# Designing a nanobody against macrophage migration inhibitory factor

Our target was macrophage migration inhibitory factor: MPCLNLSTNVDLDGIDLDPIFAELTKCVSTIMGKPEHFVMVLIKGSVEISFGKNKEAAAYGEVVAMGGLDSAVKKRLIAEIGAILKNRFDIPNTRFFLKVYDTTMAAKLNSKI

The starting nanobody, numbered sequentially like the target, was: QVQLVETGGGLVQPGGSLRLSCTASGFTFSLSHMNWVRQAPGKGLEWLSGIGLSGITKYYADSVKGRFTISRDNAKNTLYLQMNSLQPDDTAVYFCAKGIYDSGGQLHVGKRPIWGQGTQVTVSS

A model of the two together, with the target as the first chain:
């Protein structure tokens, strides 16, 4: 089950996020080859973010999944999620960071303890 | 507390110009997407224009494109609408609003929309 967790300093109070949830869910589902009902998306607005000593629009994201996160998938996720954030929230792609967590190895290590 | 206060409305003759201002407080203006909407007598809300965070990306409804210019001054927490070539059918109450507008013509606001009290614009000879 892929999970996309997004944090941004963009003010989303009073905004209907349903279309953005739909667009991000479809994006992750398509790239990772998983049905949409297995995709979780979290969005937090108005998070304090400092990058390069300024507080201009920015985002930090995490994708968590067990497997399916090779380098080609990671590159597509960064590019396509970044495009959605640029088009929807006016966040420059140079101020979007995406960390990818493949939990396969962590799950194996924890089971040996 | 979140506040949006519109000013600059008034009575103007056809072909005239007005500049509306919207002063924001109680939220981070420079990180908020802003729009202008209007409501003519006996009609629903009409979206007119939207602007991105930096003030570079701007959107206009076809009814006002070329006549109206949206801008923002993030240092003053103020949104502007320059209205030129005003006609009688521009008569309405004008509101500024927080919201994300897409290129498909939909203003995305939640169940608790954030807009001001409005300023009256009347175009009459």
């Amino acid at each position: 089950m892929p999970c996309l967790n997004l944090s941004t300093n963009v003010d989303l109070d009073g905004i209907d996020l349903d279309p953005i949830f739909a667009e991000l869910t479809k994006c992750v589902s398509t790239i990772m080859g998983k049905p949409e009902h297995f995709v979780m998306v979290l969005i937090k607005g108005s998070v304090e973010i400092s990058f390069g000593k300024n507080k201009e629009a920015a985002a930090y994201g995490e994708v968590v999944a067990m497997g399916g996160l090779d380098s080609a998938v990671k590159k597509r996720l960064i590019a396509e999620i970044g495009a959605i954030l640029k088009n929807r929230f006016d966040i420059p792609n140079t101020r979007f960071f995406l960390k990818v967590y493949d939990t396969t190895m962590a799950a194996k290590l924890n089971s040996k303890i | 507390q979140v506040q949006l206060v519109e000013t600059g409305g008034g009575l103007v003759q056809p072909g005239g110009s007005l500049r509306l201002s919207c002063t924001a407080s109680g939220f981070t203006f420079s990180l908020s997407h802003m729009n202008w909407v209007r409501q003519a007598p006996g009609k629903g809300l009409e979206w007119l224009s939207g602007i991105g965070l930096s003030g570079i990306t701007k959107y206009y409804a076809d009814s006002v494109k070329g006549r109206f210019t949206i801008s923002r001054d993030n240092a003053k927490n103020t949104l502007y609408l320059q209205m030129n070539s005003l006609q009688p059918d521009d008569t309405a109450v004008y509101f500024c609003a927080k919201g994300i507008y897409d290129s498909g013509g939909q203003l995305h606001v939640g169940k608790r929309p954030i807009w001001g009290q409005g300023t009256q614009v009347t175009v009459s000879s």

All structures and outcomes here were predicted rather than measured, and real binding may differ.

## CDR3 and CDR2

We began with R112→F, in the binder's CDR3. Benchmarked against the starting design, our first parent, it ranked about equally for predicted binding. Arginine had only grazed target G14, and phenylalanine found no lasting partner. Elsewhere, CDR2 gained contacts while CDR3 lost some. The parent stayed.

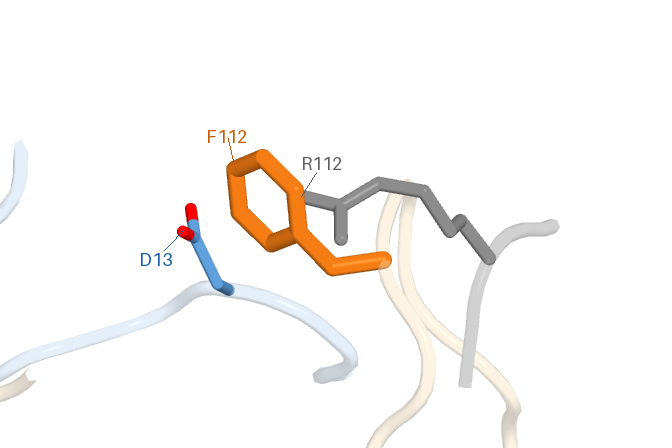
R112→F near target D13, with the old binder overlaid on the new pose, the old side chain gray, the new orange and target residues blue. Each close-up shows one of several predicted models, with close polar atoms joined by dashes; the text counts only contacts that most of the models share.

Next came L53→H + V109→H, whose predicted effect on affinity was detrimental. In CDR2, H53 lay against target V10 and D90 and hydrogen-bonded to the target backbone, while H109 held nothing steadily. But the pose shifted, and binder H33 lost target F89 and D90, which may have outweighed the gains.

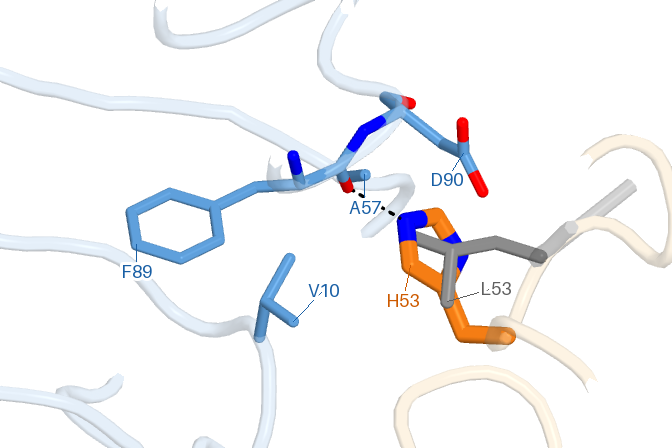
L53→H beside target V10, A57, F89 and D90.

In the model, G52→Q in CDR2 appeared to boost binding. Glycine, lacking a side chain, had scarcely reached target D90. Glutamine rested against it and hydrogen-bonded to the backbone of target N87. As the pose shifted, binder S54 also bonded to D90, and binder L53 met target V10. The long amide side chain plausibly anchored the loop, and this variant became the parent.

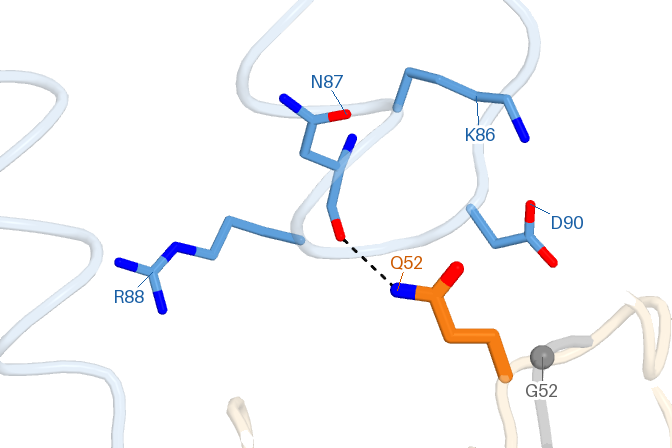
G52→Q with target K86, N87, R88 and D90.

## CDR1 and CDR2

H33→N + Y59→T was predicted to reduce affinity for the target. H33, in CDR1, had pressed against target F89 and bonded to its backbone, whereas the smaller asparagine merely brushed target I15. Binder position 59 lost only a faint touch on target N87, so H33 was the likelier cause, though the pair was not separated.

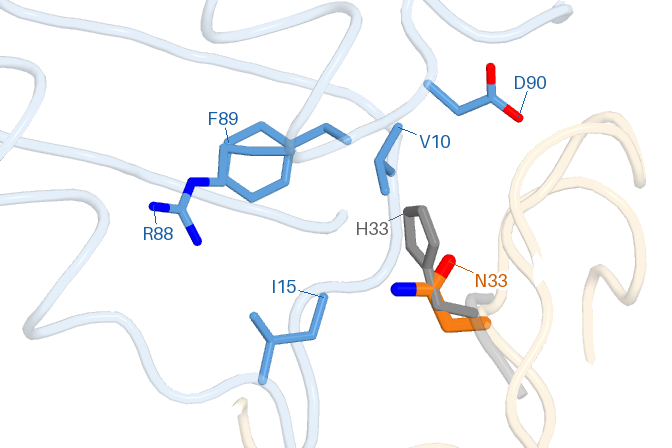
H33→N among target I15, R88, F89 and D90.

Relative to the parent, T28→R + S32→A + T57→K was expected to bind better. In CDR2, the long lysine formed a hydrogen bond to target N87, where threonine had made no stable contact. In CDR1, R28 just reached target K55, and A32 gave up serine's hydrogen bond to target D11, against which binder K98 now packed. No single substitution could take the credit, and all three entered the parent.

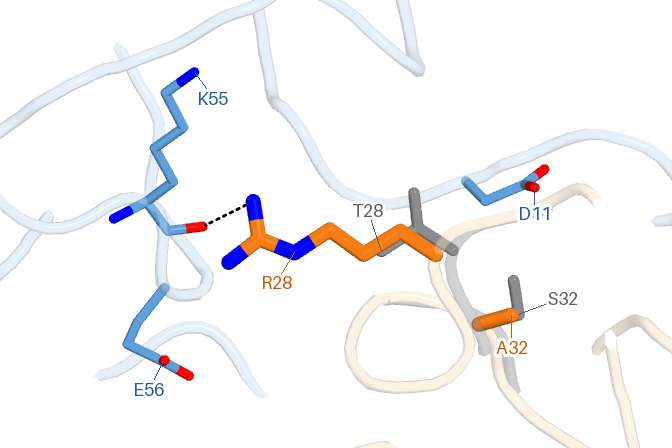
T28→R + S32→A near target D11, K55 and E56.

Our calculations indicated that Q52→H disfavored complex formation. Histidine still leaned on target D90 but lost the hydrogen bond to the backbone of target N87. Filling the space was apparently not enough: glutamine's flexible amide made a bond that neither glycine nor the ring supplied.

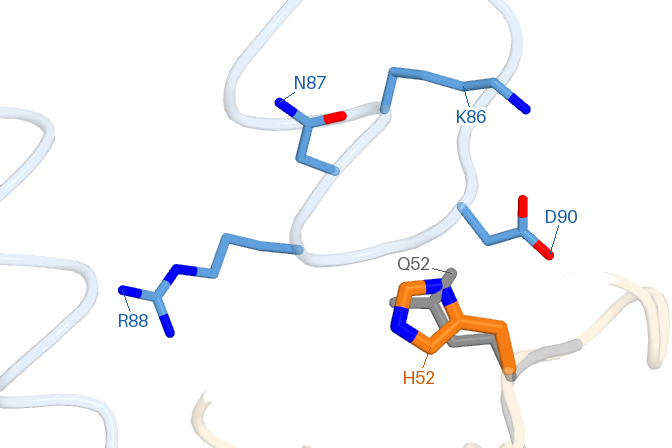
Q52→H with target K86, N87, R88 and D90.

Against the same parent, H33→Y ranked far lower for predicted binding. Tyrosine traded both contacts with target F89 for packing against target I15 and a bond to the backbone of target R88. Taken with the asparagine variant, this suggested that histidine's size and hydrogen-bonding geometry suited the site.

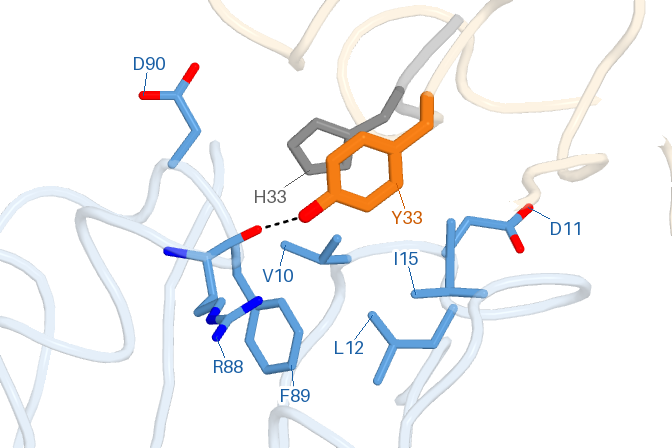
H33→Y among target I15, R88, F89 and D90.

## CDR3 and the target loop from D13 to D16

For D102→Y + V109→Y, the computed effect on affinity was beneficial. Neither position held the target steadily before or after, so direct contacts did not explain it. The pose moved, however: binder L31 gained target E56, binder H33 gained target I15, and binder K57 reached the backbone of target N87, while binder K98 and H108 lost contacts. Both tyrosines were carried forward.

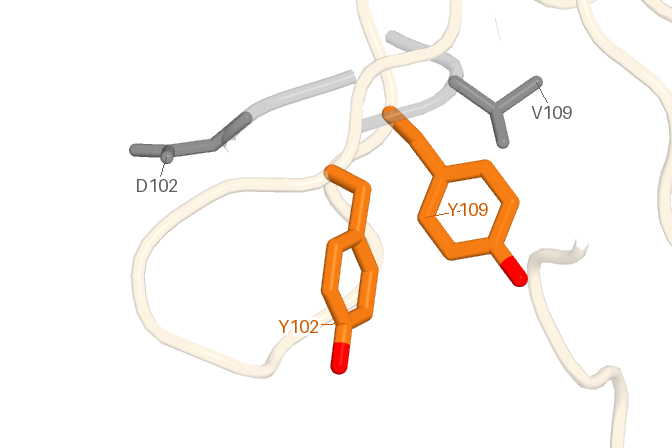
D102→Y + V109→Y, with the old binder overlaid on the new pose and no target residue close enough to draw.

As modelled, Y101→L appeared to compromise binding. The tyrosine had lain across target G14, I15 and D16, whereas leucine met target I15 and F89 in a shifted pose. The contacts just gained by binder L31, H33 and K57 disappeared, so the broad ring may have helped set the nanobody's orientation.

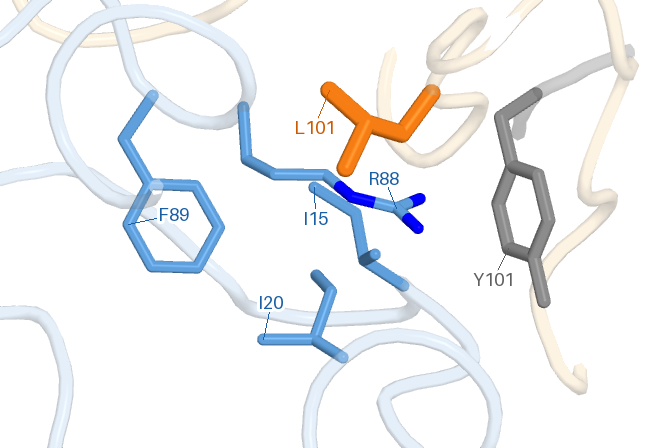
Y101→L near target I15, I20, R88 and F89, with the old binder overlaid on the new pose.

I100→L + G110→N was roughly neutral for predicted affinity. Binder position 100 remained at the margin of the interface. N110 settled against target D13, which glycine had hardly touched, and bonded to the backbone of target G14 and I15. Those additions brought no clear advantage, and the parent stood.

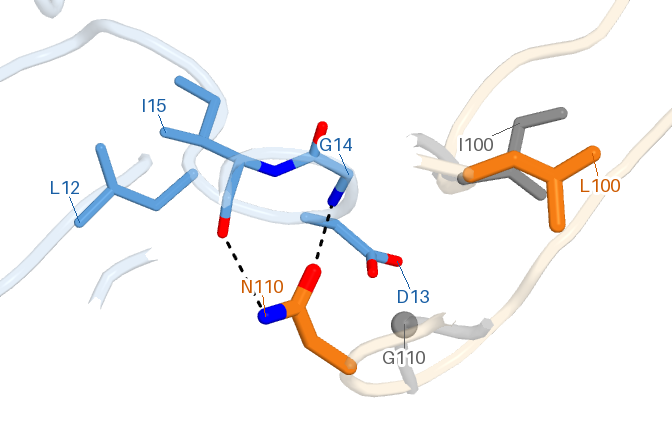
I100→L + G110→N beside target L12, D13, G14 and I15.

Compared with the parent, Y101→I + R112→M was expected to bind worse. Neither new residue kept a steady contact, so the tyrosine's packing went, along with the bond from binder R112's backbone to target D13. Binder S103 also lost its bond to target D16. Either substitution could have been responsible.

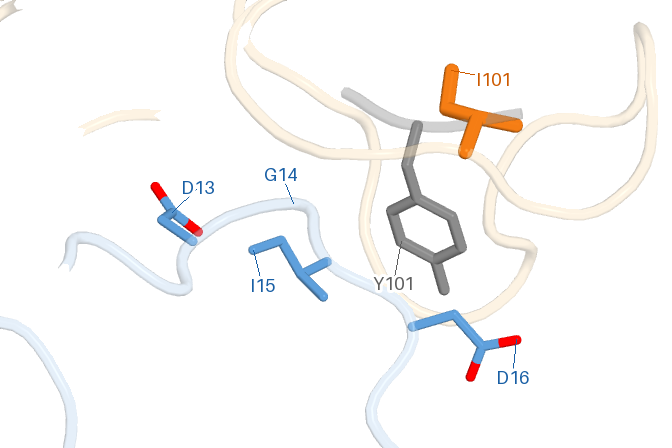
Y101→I beside target D13, G14, I15 and D16.

The calculations suggested that K57→Y + Y101→K disfavored the complex. Binder K101 formed a salt bridge with target D16 but left target I15, and binder S103 again lost its bond. In CDR2, Y57 exchanged lysine's bonds to target N87 for packing against target D90. The new charge pair apparently could not cover those losses.

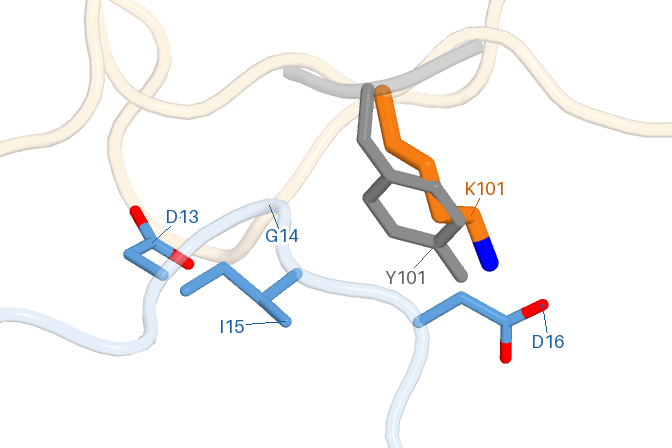
Y101→K beside target D13, G14, I15 and D16.

## Around the three binding loops

Benchmarked against the parent, R28→K in CDR1 ranked about equally for modelled binding. Arginine had paired with target E48 while sitting near the like charge of target K55. Lysine packed against K55 and paired with target E56 instead. One salt bridge seemed to replace the other, and R28 stayed.

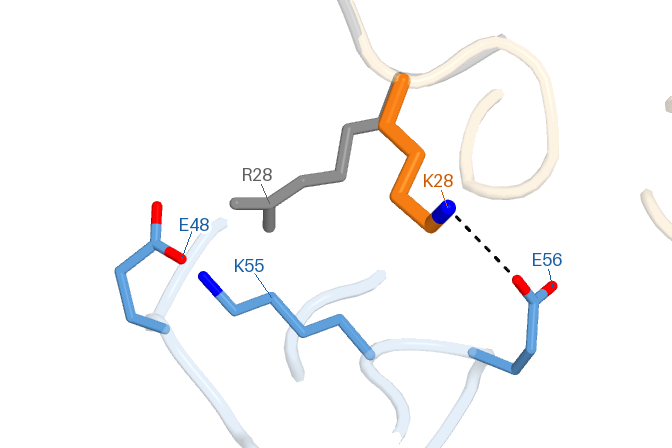
R28→K with target E48, K55 and E56.

For G110→N alone, in CDR3, essentially no effect on affinity was expected. Asparagine again met target D13 and bonded to the backbone of target G14 and I15. Polar groups must shed water to form such bonds, which may have cancelled the benefit. Glycine was retained.

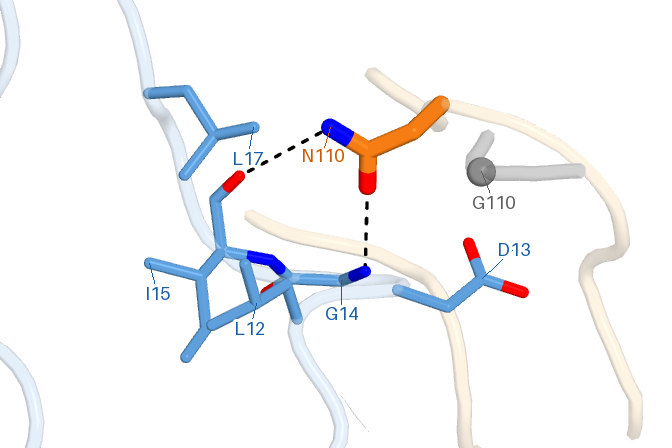
G110→N beside target D13, G14 and I15.

In the prediction, L53→V in CDR2 appeared to compromise binding. The shorter valine kept its contacts with target D90 but no longer reached target V10. Histidine here had reached V10 in a variant that also fell behind, so reach was probably not everything. Both variants lost binder H33's bond to target F89.

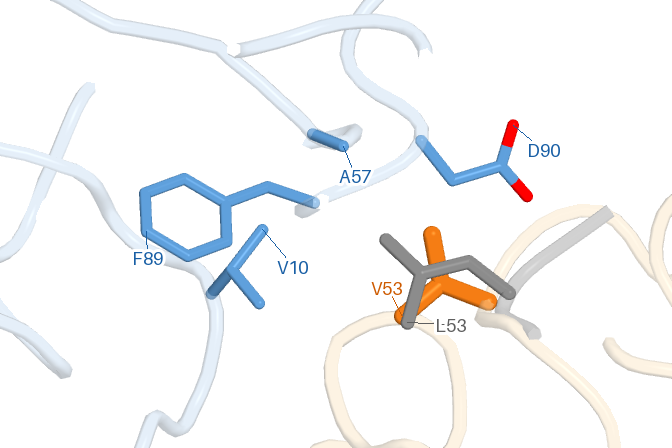
L53→V beside target V10, A57, F89 and D90.

Q52→G + K57→T, which restored two starting residues, reduced the computed affinity. Both positions lost their hydrogen bonds to target N87 and only skimmed target D90, and binder H33 came away from target F89. This supported N87 as an anchor, without separating the two substitutions.

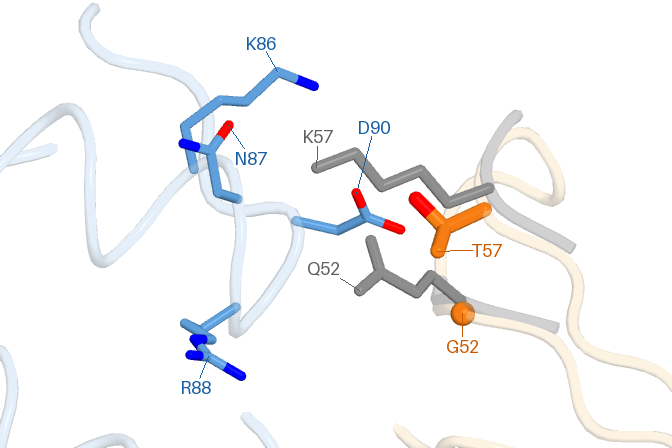
Q52→G + K57→T with target K86, N87, R88 and D90.

Relative to the parent, S30→N + L31→G + S103→I was predicted to bind far worse. Binder G31 kept the backbone bond to target D11 but lost leucine's packing against target N9, E56 and A57. Binder I103 lost serine's bond to target D16. A new bond from binder N30 to target E56 apparently could not compensate, though the blame could not be apportioned.

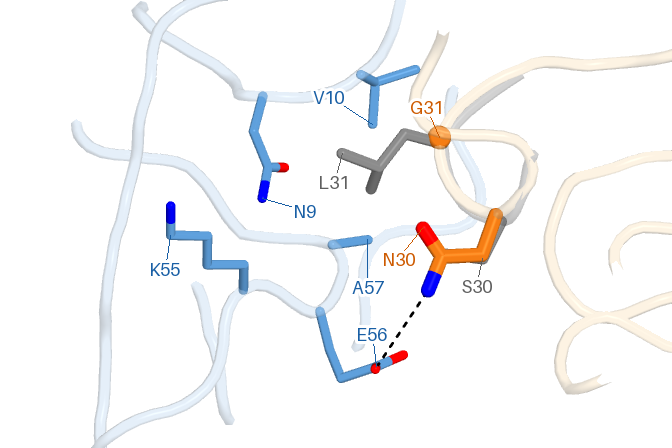
S30→N + L31→G near target N9, V10, K55, E56 and A57.

Our calculations indicated that S54→N was about neutral toward complex formation. Asparagine kept the backbone bond to target D90 and replaced serine's side-chain bond with packing. New contacts from binder Q52, L53 and K57 may have offset losses in CDR1, including binder H33's hold on target F89. The parent was kept.

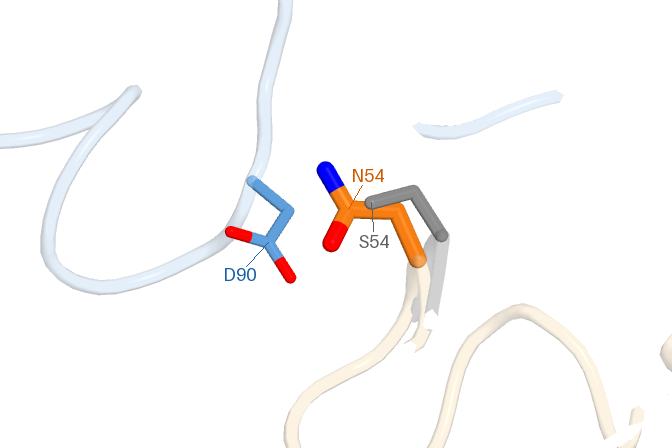
S54→N beside target D90.

## The whole interface

The best design carried T28→R + S32→A + G52→Q + T57→K + D102→Y + V109→Y. It ranked far above the start for predicted binding, with a confidently modelled interface.

Its sequence was: QVQLVETGGGLVQPGGSLRLSCTASGFRFSLAHMNWVRQAPGKGLEWLSGIQLSGIKKYYADSVKGRFTISRDNAKNTLYLQMNSLQPDDTAVYFCAKGIYYSGGQLHYGKRPIWGQGTQVTVSS

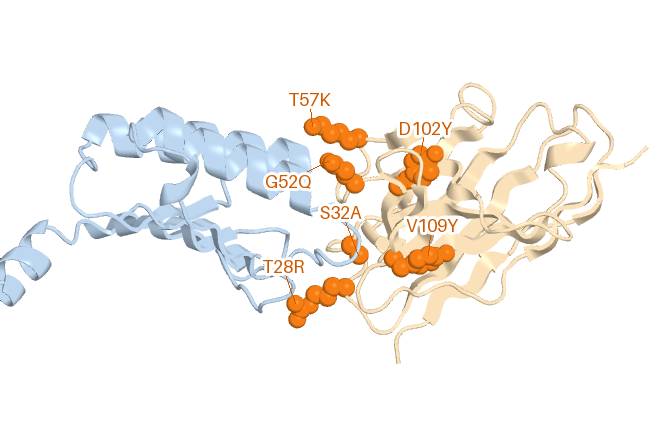
The final complex, with the target pale blue, the binder pale orange and side chains that differ from the start as orange spheres.

So what did this target want? Around target N87 to D90, the predictions favored long hydrogen-bond donors at binder Q52 and K57, histidine at 33, leucine at 53, and serine or asparagine at 54. Along target N9 to D16, they favored the packing of binder L31 and the aromatic ring of binder Y101. Binder K98 paired with target D11, binder S103 bonded to target D16, and the CDR3 backbone held target D13. Either arginine or lysine served at binder position 28, and tyrosines at 102 and 109 helped as a pair, perhaps indirectly.

The predictions argued against resizing binder H33, shortening L53, replacing Y101 or giving up the bonds to target N87, and, less certainly, against stripping the side chain from binder L31. Extra hydrogen bonds alone, as at binder position 110, did not ensure better predicted binding.